# Side-chain edits to a minibinder against a Caloranaerobacter (2Fe-2S)-binding protein

Target sequence: MVDNKICPKCGKEGQYVENITVRNMIIECKMKEIGESDYYICMNEVCDIAYYNKEGKMFTKKDVKVPIWFKIGTKPKYICYCNKVTEEQIEKAIIEDGARNVKEVIEFTGAMKNGQCKIKNPTGKCCYDVVKKTVDRILEKIEQKSSI

Starting binder sequence: NQEDQELEDDLLKIKRELNDLEDLIEIVKSEKNKKRRKKQQKRMLKNLAQKQKKLKKLEKKHKKMSKKHKKMLMKLMKMTMRLMMMVLQQIKSN

Predicted complex (target, then binder):
């Protein structure tokens, strides 16, 4: 059986995305092309493909209503889509405002206060993991500067 | 400490995921396509069951958790049960 997780353009493994997410992410003029299948989102930063399914349907980044934060050259770089919290805002909360964990970042930025990630995040997933990864990355940079 | 921070992170993630599911229940209730509605309702129940299981595992793992975390965990367990009942009621109304 062919593994449908593999992006048909770049050959890298994608991430499963439910039909309801894709139905809310795709521009209006292409809604009828979505069909009823679930999809995968291409996780390759340099690939133009956004969504693809087992029937060979593909949508590019231009077909998506929002910028996809991990695609190269994307601006703004949203980490929490529901609350429009950018990577820059999280960095400022840590560096300038003293946030040292996810809870404090949430308090300073408003990330994760409202939830609709299934229909507002291009992956359909809660932004928590991406927020945490972003916080951990920034804190690691600070720790490296003060390393012993 | 690191164990308290890991517990808080897990609870925050579950809290956000439950809020997302609560909003999704309303969106799915309005879905006119019966096949899509039923498919999504079944997925929501499965997801809620997984959340309940995870919350119970966290309770067992952290029996000496702080009073604050205990309250948060109990709140999330109650919310999970409430959302499951809401979805089941929607299925009965189909």
């Amino acid at each position: 059986m062919v593994d449908n997780k593999i992006c048909p353009k770049c050959g890298k493994e994608g991430q499963y995305v439910e039909n309801i997410t894709v139905r809310n992410m795709i521009i209006e003029c292409k809604m009828k092309e979505i069909g009823e299948s679930d999809y995968y989102i291409c996780m390759n930063e340099v690939c133009d493909i956004a969504y693809y399914n087992k029937e060979g349907k593909m949508f590019t980044k231009k077909d998506v209503k929002v910028p996809i934060w991990f695609k190269i050259g994307t601006k703004p770089k949203y980490i929490c889509y529901c609350n429009k919290v950018t990577e820059e805002q999280i960095e400022k909360a840590i560096i300038e405002d003293g946030a040292r964990n996810v809870k404090e970042v949430i308090e300073f930025t408003g990330a994760m206060k409202n939830g609709q990630c299934k229909i507002k995040n291009p992956t359909g997933k809660c932004c928590y993991d991406v927020v945490k990864k972003t916080v951990d990355r920034i804190l690691e940079k600070i720790e490296q500067k003060s390393s012993i | 400490n690191q164990e308290d921070q890991e517990l808080e992170d897990d609870l925050l993630k579950i809290k956000r995921e439950l809020n997302d599911l609560e909003d999704l229940i309303e969106i799915v209730k309005s879905e006119k396509n019966k096949k899509r509605r039923k498919k999504q309702q079944k997925r929501m129940l499965k997801n809620l069951a997984q959340k309940q299981k995870k919350l119970k595992k966290l309770e067992k793992k952290h029996k000496k958790m702080s009073k604050k975390h205990k309250k948060m965990l109990m709140k999330l367990m109650k919310m999970t049960m409430r959302l499951m009942m809401m979805v089941l009621q929607q299925i009965k109304s189909n």

The target is a (2Fe-2S)-binding protein from Caloranaerobacter, or possibly one domain of it. Helix 1 of the 94-residue binder lies along the target's Met112 to Ile119 stretch and reaches its Cys126, Tyr128, Asp129 and Lys132. Helix 2 meets a largely polar target patch that includes Tyr16, Glu18, Arg23, Glu36 and Asp38.

Every structure and binding outcome here is computed, not measured.

## 1. Asp20→Arg

Binder Asp20, in helix 1, rests against target Gly115 and Cys117 and hydrogen-bonds to the Gln116 backbone. Incorporating Asp20→Arg is predicted to reduce affinity sharply. The candidate has no reliable bound arrangement, plausibly because arginine is too long for a spot so close to the target's main chain.

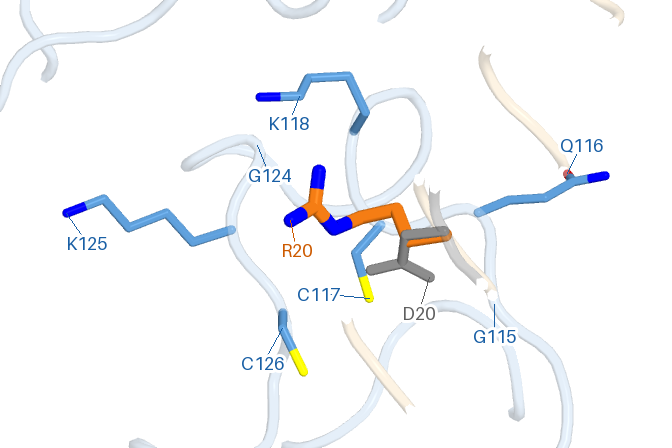
Asp20→Arg overlaid on the earlier design's pose near target Gly115, Gln116 and Cys117, with the old side chain gray, the new one orange and target residues blue. Only one of the repeated predictions is pictured each time, with dashes for its possible hydrogen bonds; the description keeps to bonds found in a majority of the models.

## 2. Asp9→Asn

Binder Asp9, in helix 1, hydrogen-bonds to target Tyr128 and forms a salt bridge with Lys132. Predicted affinity following Asp9→Asn, with the best design so far as reference, decreases. The binder's placement becomes uncertain. Asparagine is similar in size but neutral, so the lost charge pairing is a likely cause.

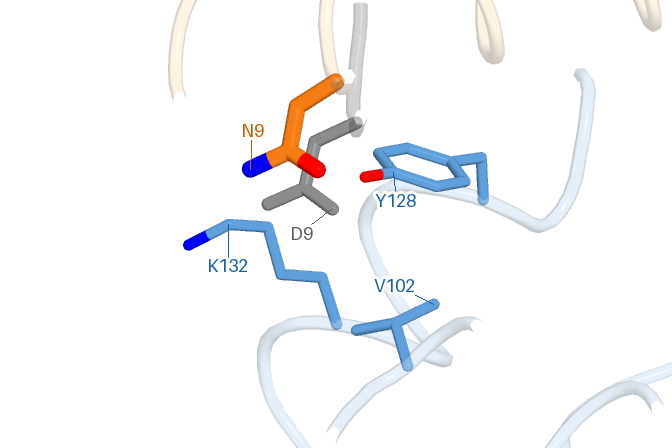
Asp9→Asn beside target Tyr128 and Lys132.

## 3. Arg36→Gln

Binder Arg36, in helix 2, forms a salt bridge with target Glu36 and lies against the like-charged Arg23. My read on Arg36→Gln is a probable loss in predicted affinity. No dependable pose emerges, but glutamine may engage these target side chains less well.

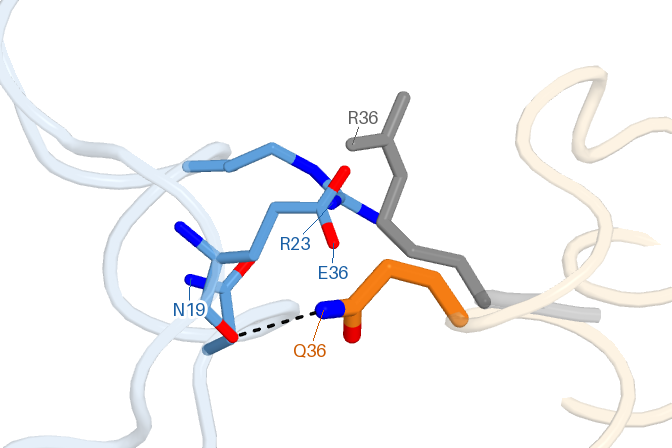
Arg36→Gln near target Asn19, Arg23 and Glu36.

## 4. Asp20→Ser

Binder Asp20 still faces target Gly115 to Cys117. Asp20→Ser, compared with the best design so far, is predicted to preserve affinity. Ser20 hydrogen-bonds to the target backbone at Gly115, Cys117 and Lys118, suggesting that a small polar residue suffices without a charge. The starting design stays in place.

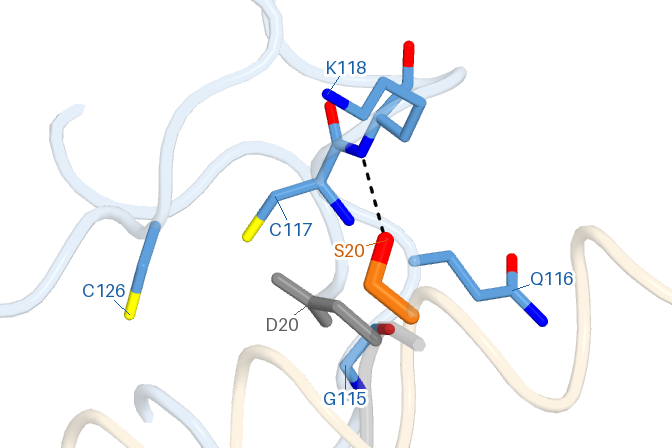
Asp20→Ser alongside target Gly115 to Lys118.

## 5. Asp23→Asn

Binder Asp23, in helix 1, leans on target Gln116. Incorporating Asp23→Asn is expected to boost affinity, and the edit is carried forward. Asn23 hydrogen-bonds to the backbone of target Gly115. An amide can donate a hydrogen bond to a backbone carbonyl whereas a carboxylate cannot, which may explain the gain.

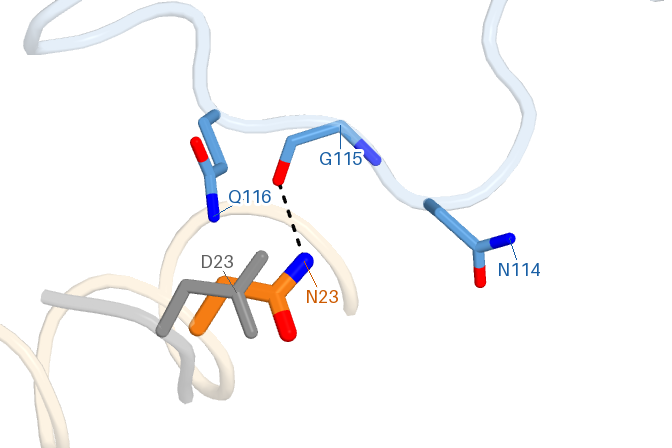
Asp23→Asn with target Asn114, Gly115 and Gln116.

## 6. Asn47→Glu

Binder Asn47, in helix 2, has no lasting contact with the target. Modelled affinity following Asn47→Glu increases over the best design so far, and the edit is kept. Glu47 forms a salt bridge with target Lys118, which apparently outweighs any repulsion from nearby target Glu18.

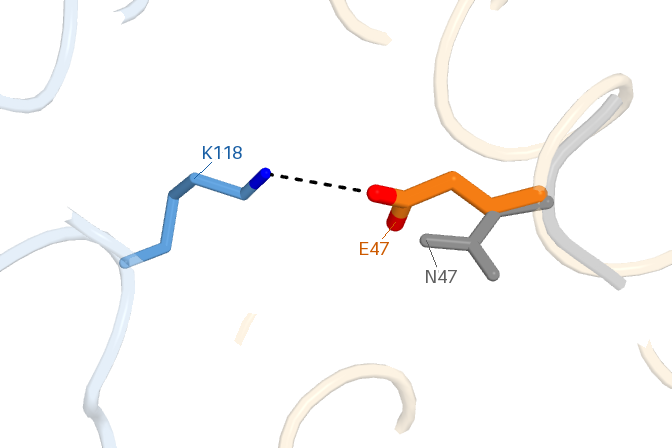
Asn47→Glu and target Lys118.

## 7. Leu24→Pro

Binder Leu24, in helix 1, sits against target Lys118. My read on Leu24→Pro is a large predicted loss in affinity. Pro24 only grazes Lys118, and binder Ile27 loses target Gln116, although binder Asp20 and Asn23 gain contacts. Proline offers less packing surface and lacks a backbone amide hydrogen, so it probably also distorts the helix.

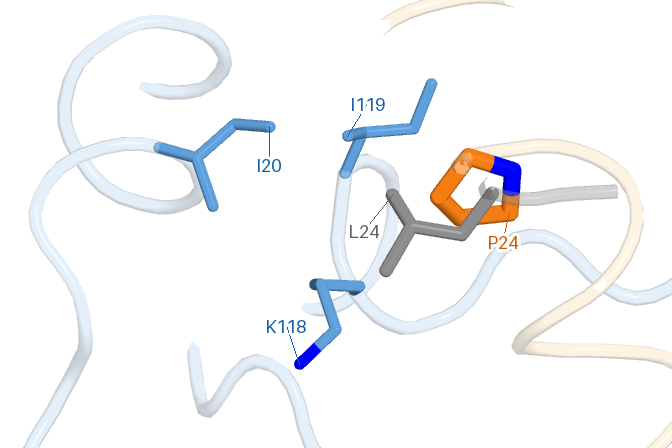
Leu24→Pro near target Ile20, Lys118 and Ile119.

## 8. Arg16→Tyr

Binder Arg16, in helix 1, currently touches target Met112. Arg16→Tyr, compared with the best design so far, is predicted to enhance affinity, and it joins Asn23 and Glu47 in the binder. The tyrosine nestles against target Ile106, Met112 and Tyr128. This largely hydrophobic patch probably suits an aromatic ring better than a flexible, charged chain.

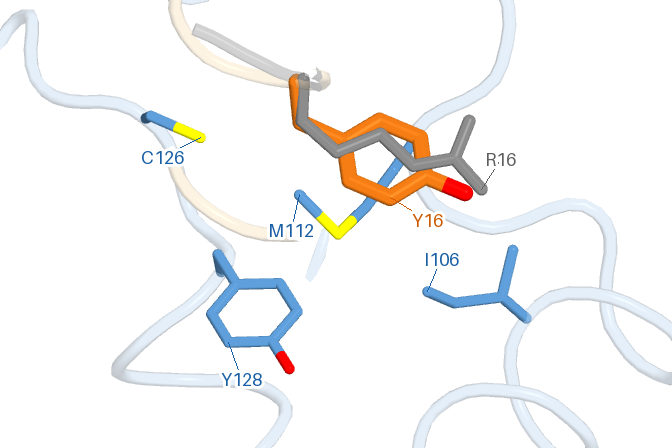
Arg16→Tyr among target Ile106, Met112 and Tyr128.

## 9. Asp4→Ala

Binder Asp4, early in helix 1, makes no persistent target contact. Incorporating Asp4→Ala is not expected to alter affinity. Alanine does not engage the target either, and the edit is set aside.

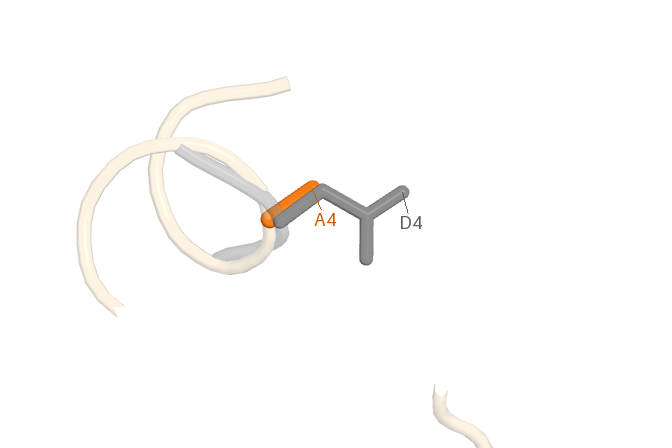
Asp4→Ala, with no target residue close enough to draw.

## 10. Ile27→Tyr

Binder Ile27, in helix 1, contacts target Gln116 and Ile119. Computed affinity following Ile27→Tyr is maintained. Tyr27 keeps target Ile119, trades Gln116 for Ile20 and hydrogen-bonds to target Asn24. The exchange appears roughly even, and isoleucine stays.

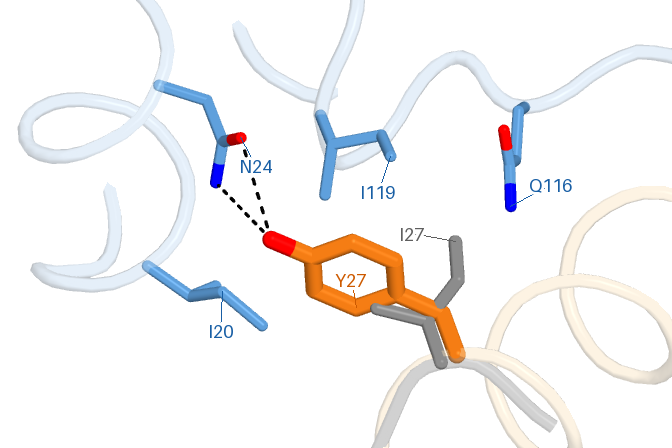
Ile27→Tyr with target Ile20, Asn24, Gln116 and Ile119.

## 11. Leu48→Phe

Binder Leu48, in helix 2, has no regular partner on the target. My read on Leu48→Phe is probably no real difference in predicted affinity. Phenylalanine likewise stays out of the interface and is not adopted.

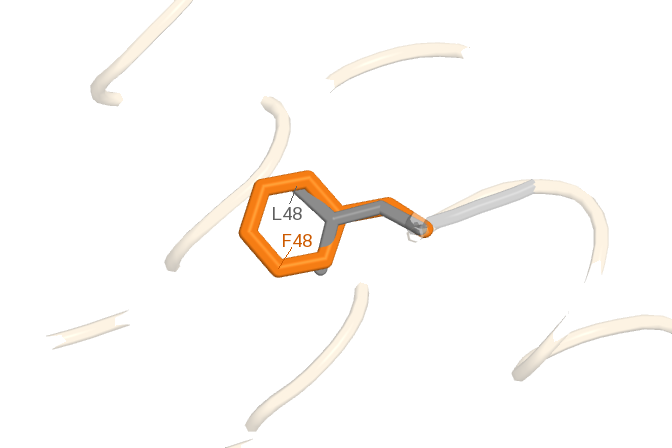
Leu48→Phe, with no target residue within drawing range.

## 12. Glu31→Ser

Binder Glu31 lies in a loop, without stable target contacts. Glu31→Ser, compared with the best design so far, is predicted to preserve affinity. Serine finds no partner either, so this charge seems to matter little. Glutamate remains.

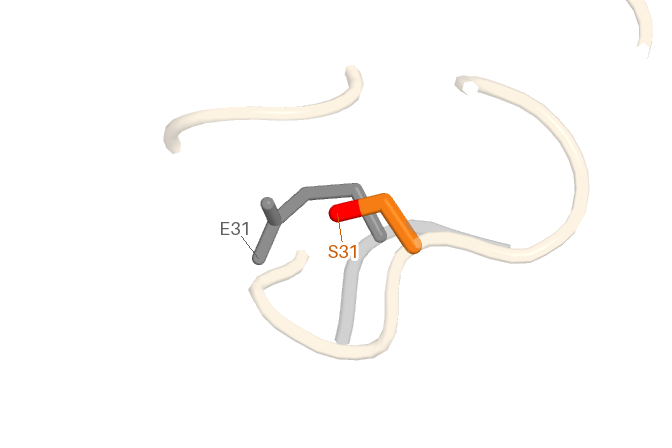
Glu31→Ser, with no target residue nearby to show.

## 13. Arg36→His

Binder Arg36 touches target Arg23 and pairs with target Glu36. Incorporating Arg36→His is predicted to leave affinity about the same, and arginine stays. His36 lies against both residues and hydrogen-bonds to Glu36, while binder Arg43 gains a salt bridge to target Glu18. Holding these contacts may be what separates histidine from glutamine, though the two are tried in different backgrounds.

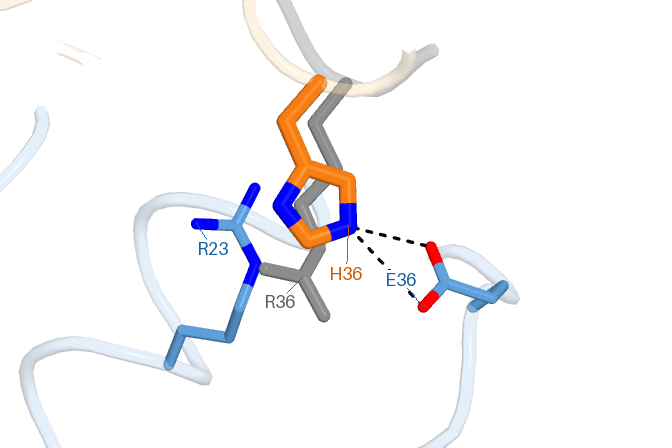
Arg36→His beside target Arg23 and Glu36.

## 14. Asp20→Pro

Binder Asp20 rests on target Gly115 and Cys117. Predicted affinity following Asp20→Pro falls below that of the best design so far. Pro20 keeps both contacts, while binder Asn23 gains a hydrogen bond to target Asn114 and binder Ile27 loses target Gln116. The contacts alone do not clearly explain the loss; helix strain is a plausible cause.

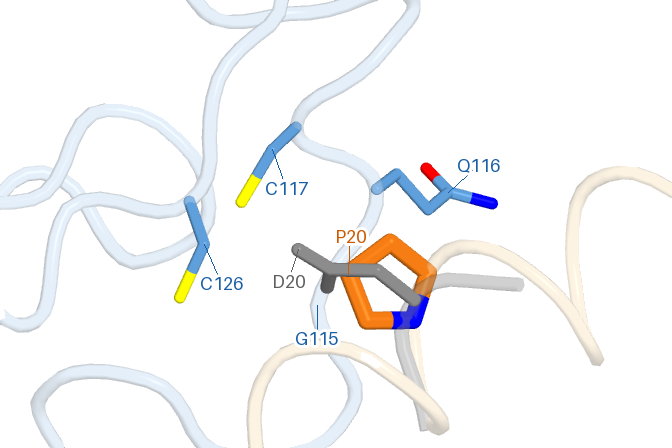
Asp20→Pro near target Gly115, Gln116 and Cys117.

## 15. Lys39→Arg

Binder Lys39, in helix 2, only brushes target Glu36 and Asp38. I read Lys39→Arg as probably making no real difference to modelled affinity, and lysine stays. Arg39 hydrogen-bonds to the target's Glu36 backbone and forms a salt bridge with Asp38. Competition from water may leave these interactions little net value.

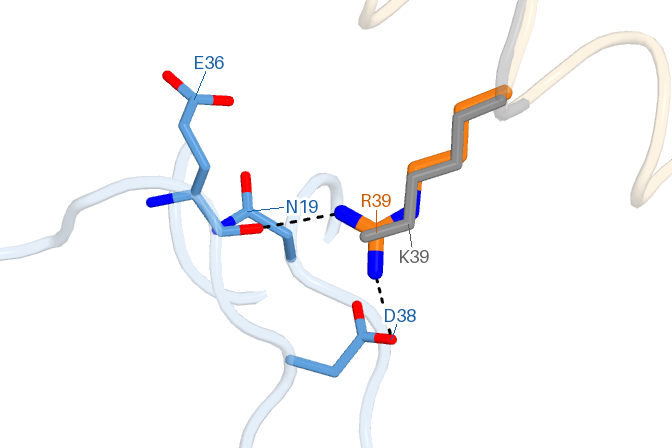
Lys39→Arg with target Asn19, Glu36 and Asp38.

## 16. Asn23→Leu

Binder Asn23 hydrogen-bonds to the backbone of target Gly115. Asn23→Leu, compared with the best design so far, is predicted to reduce affinity. Leucine touches target Asn114 and Gln116, but its side chain cannot hydrogen-bond. Both aspartate and leucine trail asparagine, which suggests that a donor is useful here.

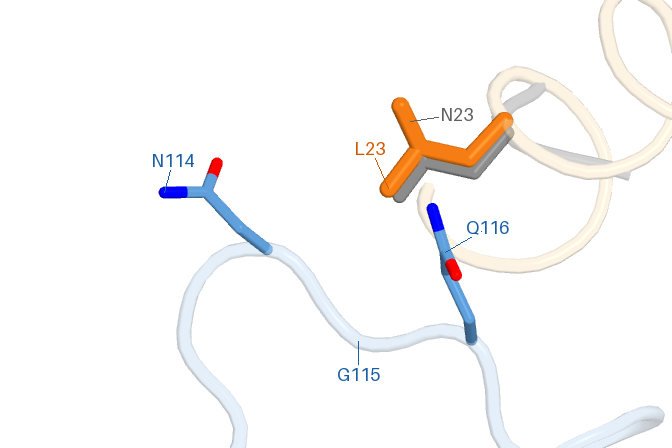
Asn23→Leu alongside target Asn114, Gly115 and Gln116.

## 17. Glu17→Met

Binder Glu17, in helix 1, lies against target Cys126. Incorporating Glu17→Met is not predicted to alter affinity, and it is not kept. Methionine preserves the contact, which seems not to need a charge. Binder Glu47 loses its salt bridge to target Lys118 without evident cost, so that bridge may not fully explain candidate 6.

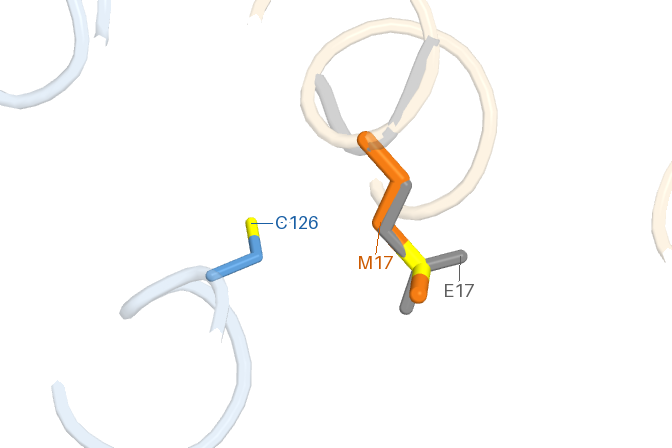
Glu17→Met next to target Cys126.

## The best design and what the target favors

The best design overall is candidate 8, carrying Asp23→Asn, Asn47→Glu and Arg16→Tyr. It is predicted to bind far better than the start, and its interface is modelled with confidence.

Final binder sequence: NQEDQELEDDLLKIKYELNDLENLIEIVKSEKNKKRRKKQQKRMLKELAQKQKKLKKLEKKHKKMSKKHKKMLMKLMKMTMRLMMMVLQQIKSN

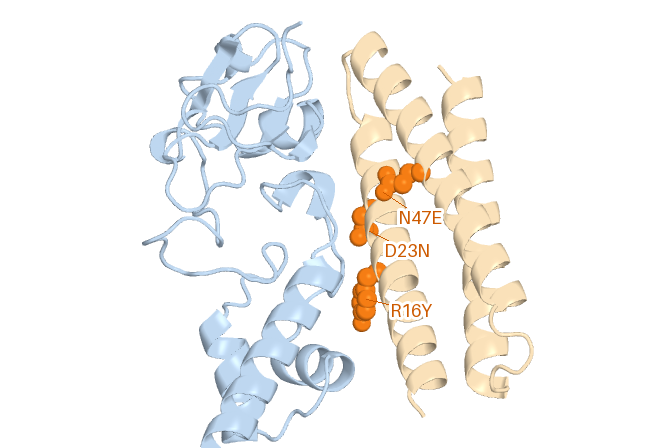
The final complex, with the target pale blue, the binder pale orange and side chains that differ from the start as orange spheres.

On binder helix 1, the predictions favor an aromatic ring at position 16 against target Ile106, Met112 and Tyr128. Along the target's Gly115 to Cys117 backbone, they favor a small polar residue at binder position 20 and a hydrogen-bond donor such as asparagine at 23. They also support aspartate at binder position 9, near target Tyr128 and Lys132, with leucine at 24 and isoleucine or tyrosine at 27 covering target Lys118 and Ile119.

On binder helix 2, they favor glutamate at 47, near target Lys118, and arginine or histidine at 36, facing target Glu36. Binder Gln40 and Arg43 add polar contacts but remain untested. The edits tried at binder positions 4, 17, 31, 39 and 48 make little predicted difference. The predictions argue most strongly against arginine at 20 and proline at 24, and also against proline at 20, asparagine at 9, leucine at 23 and glutamine at 36.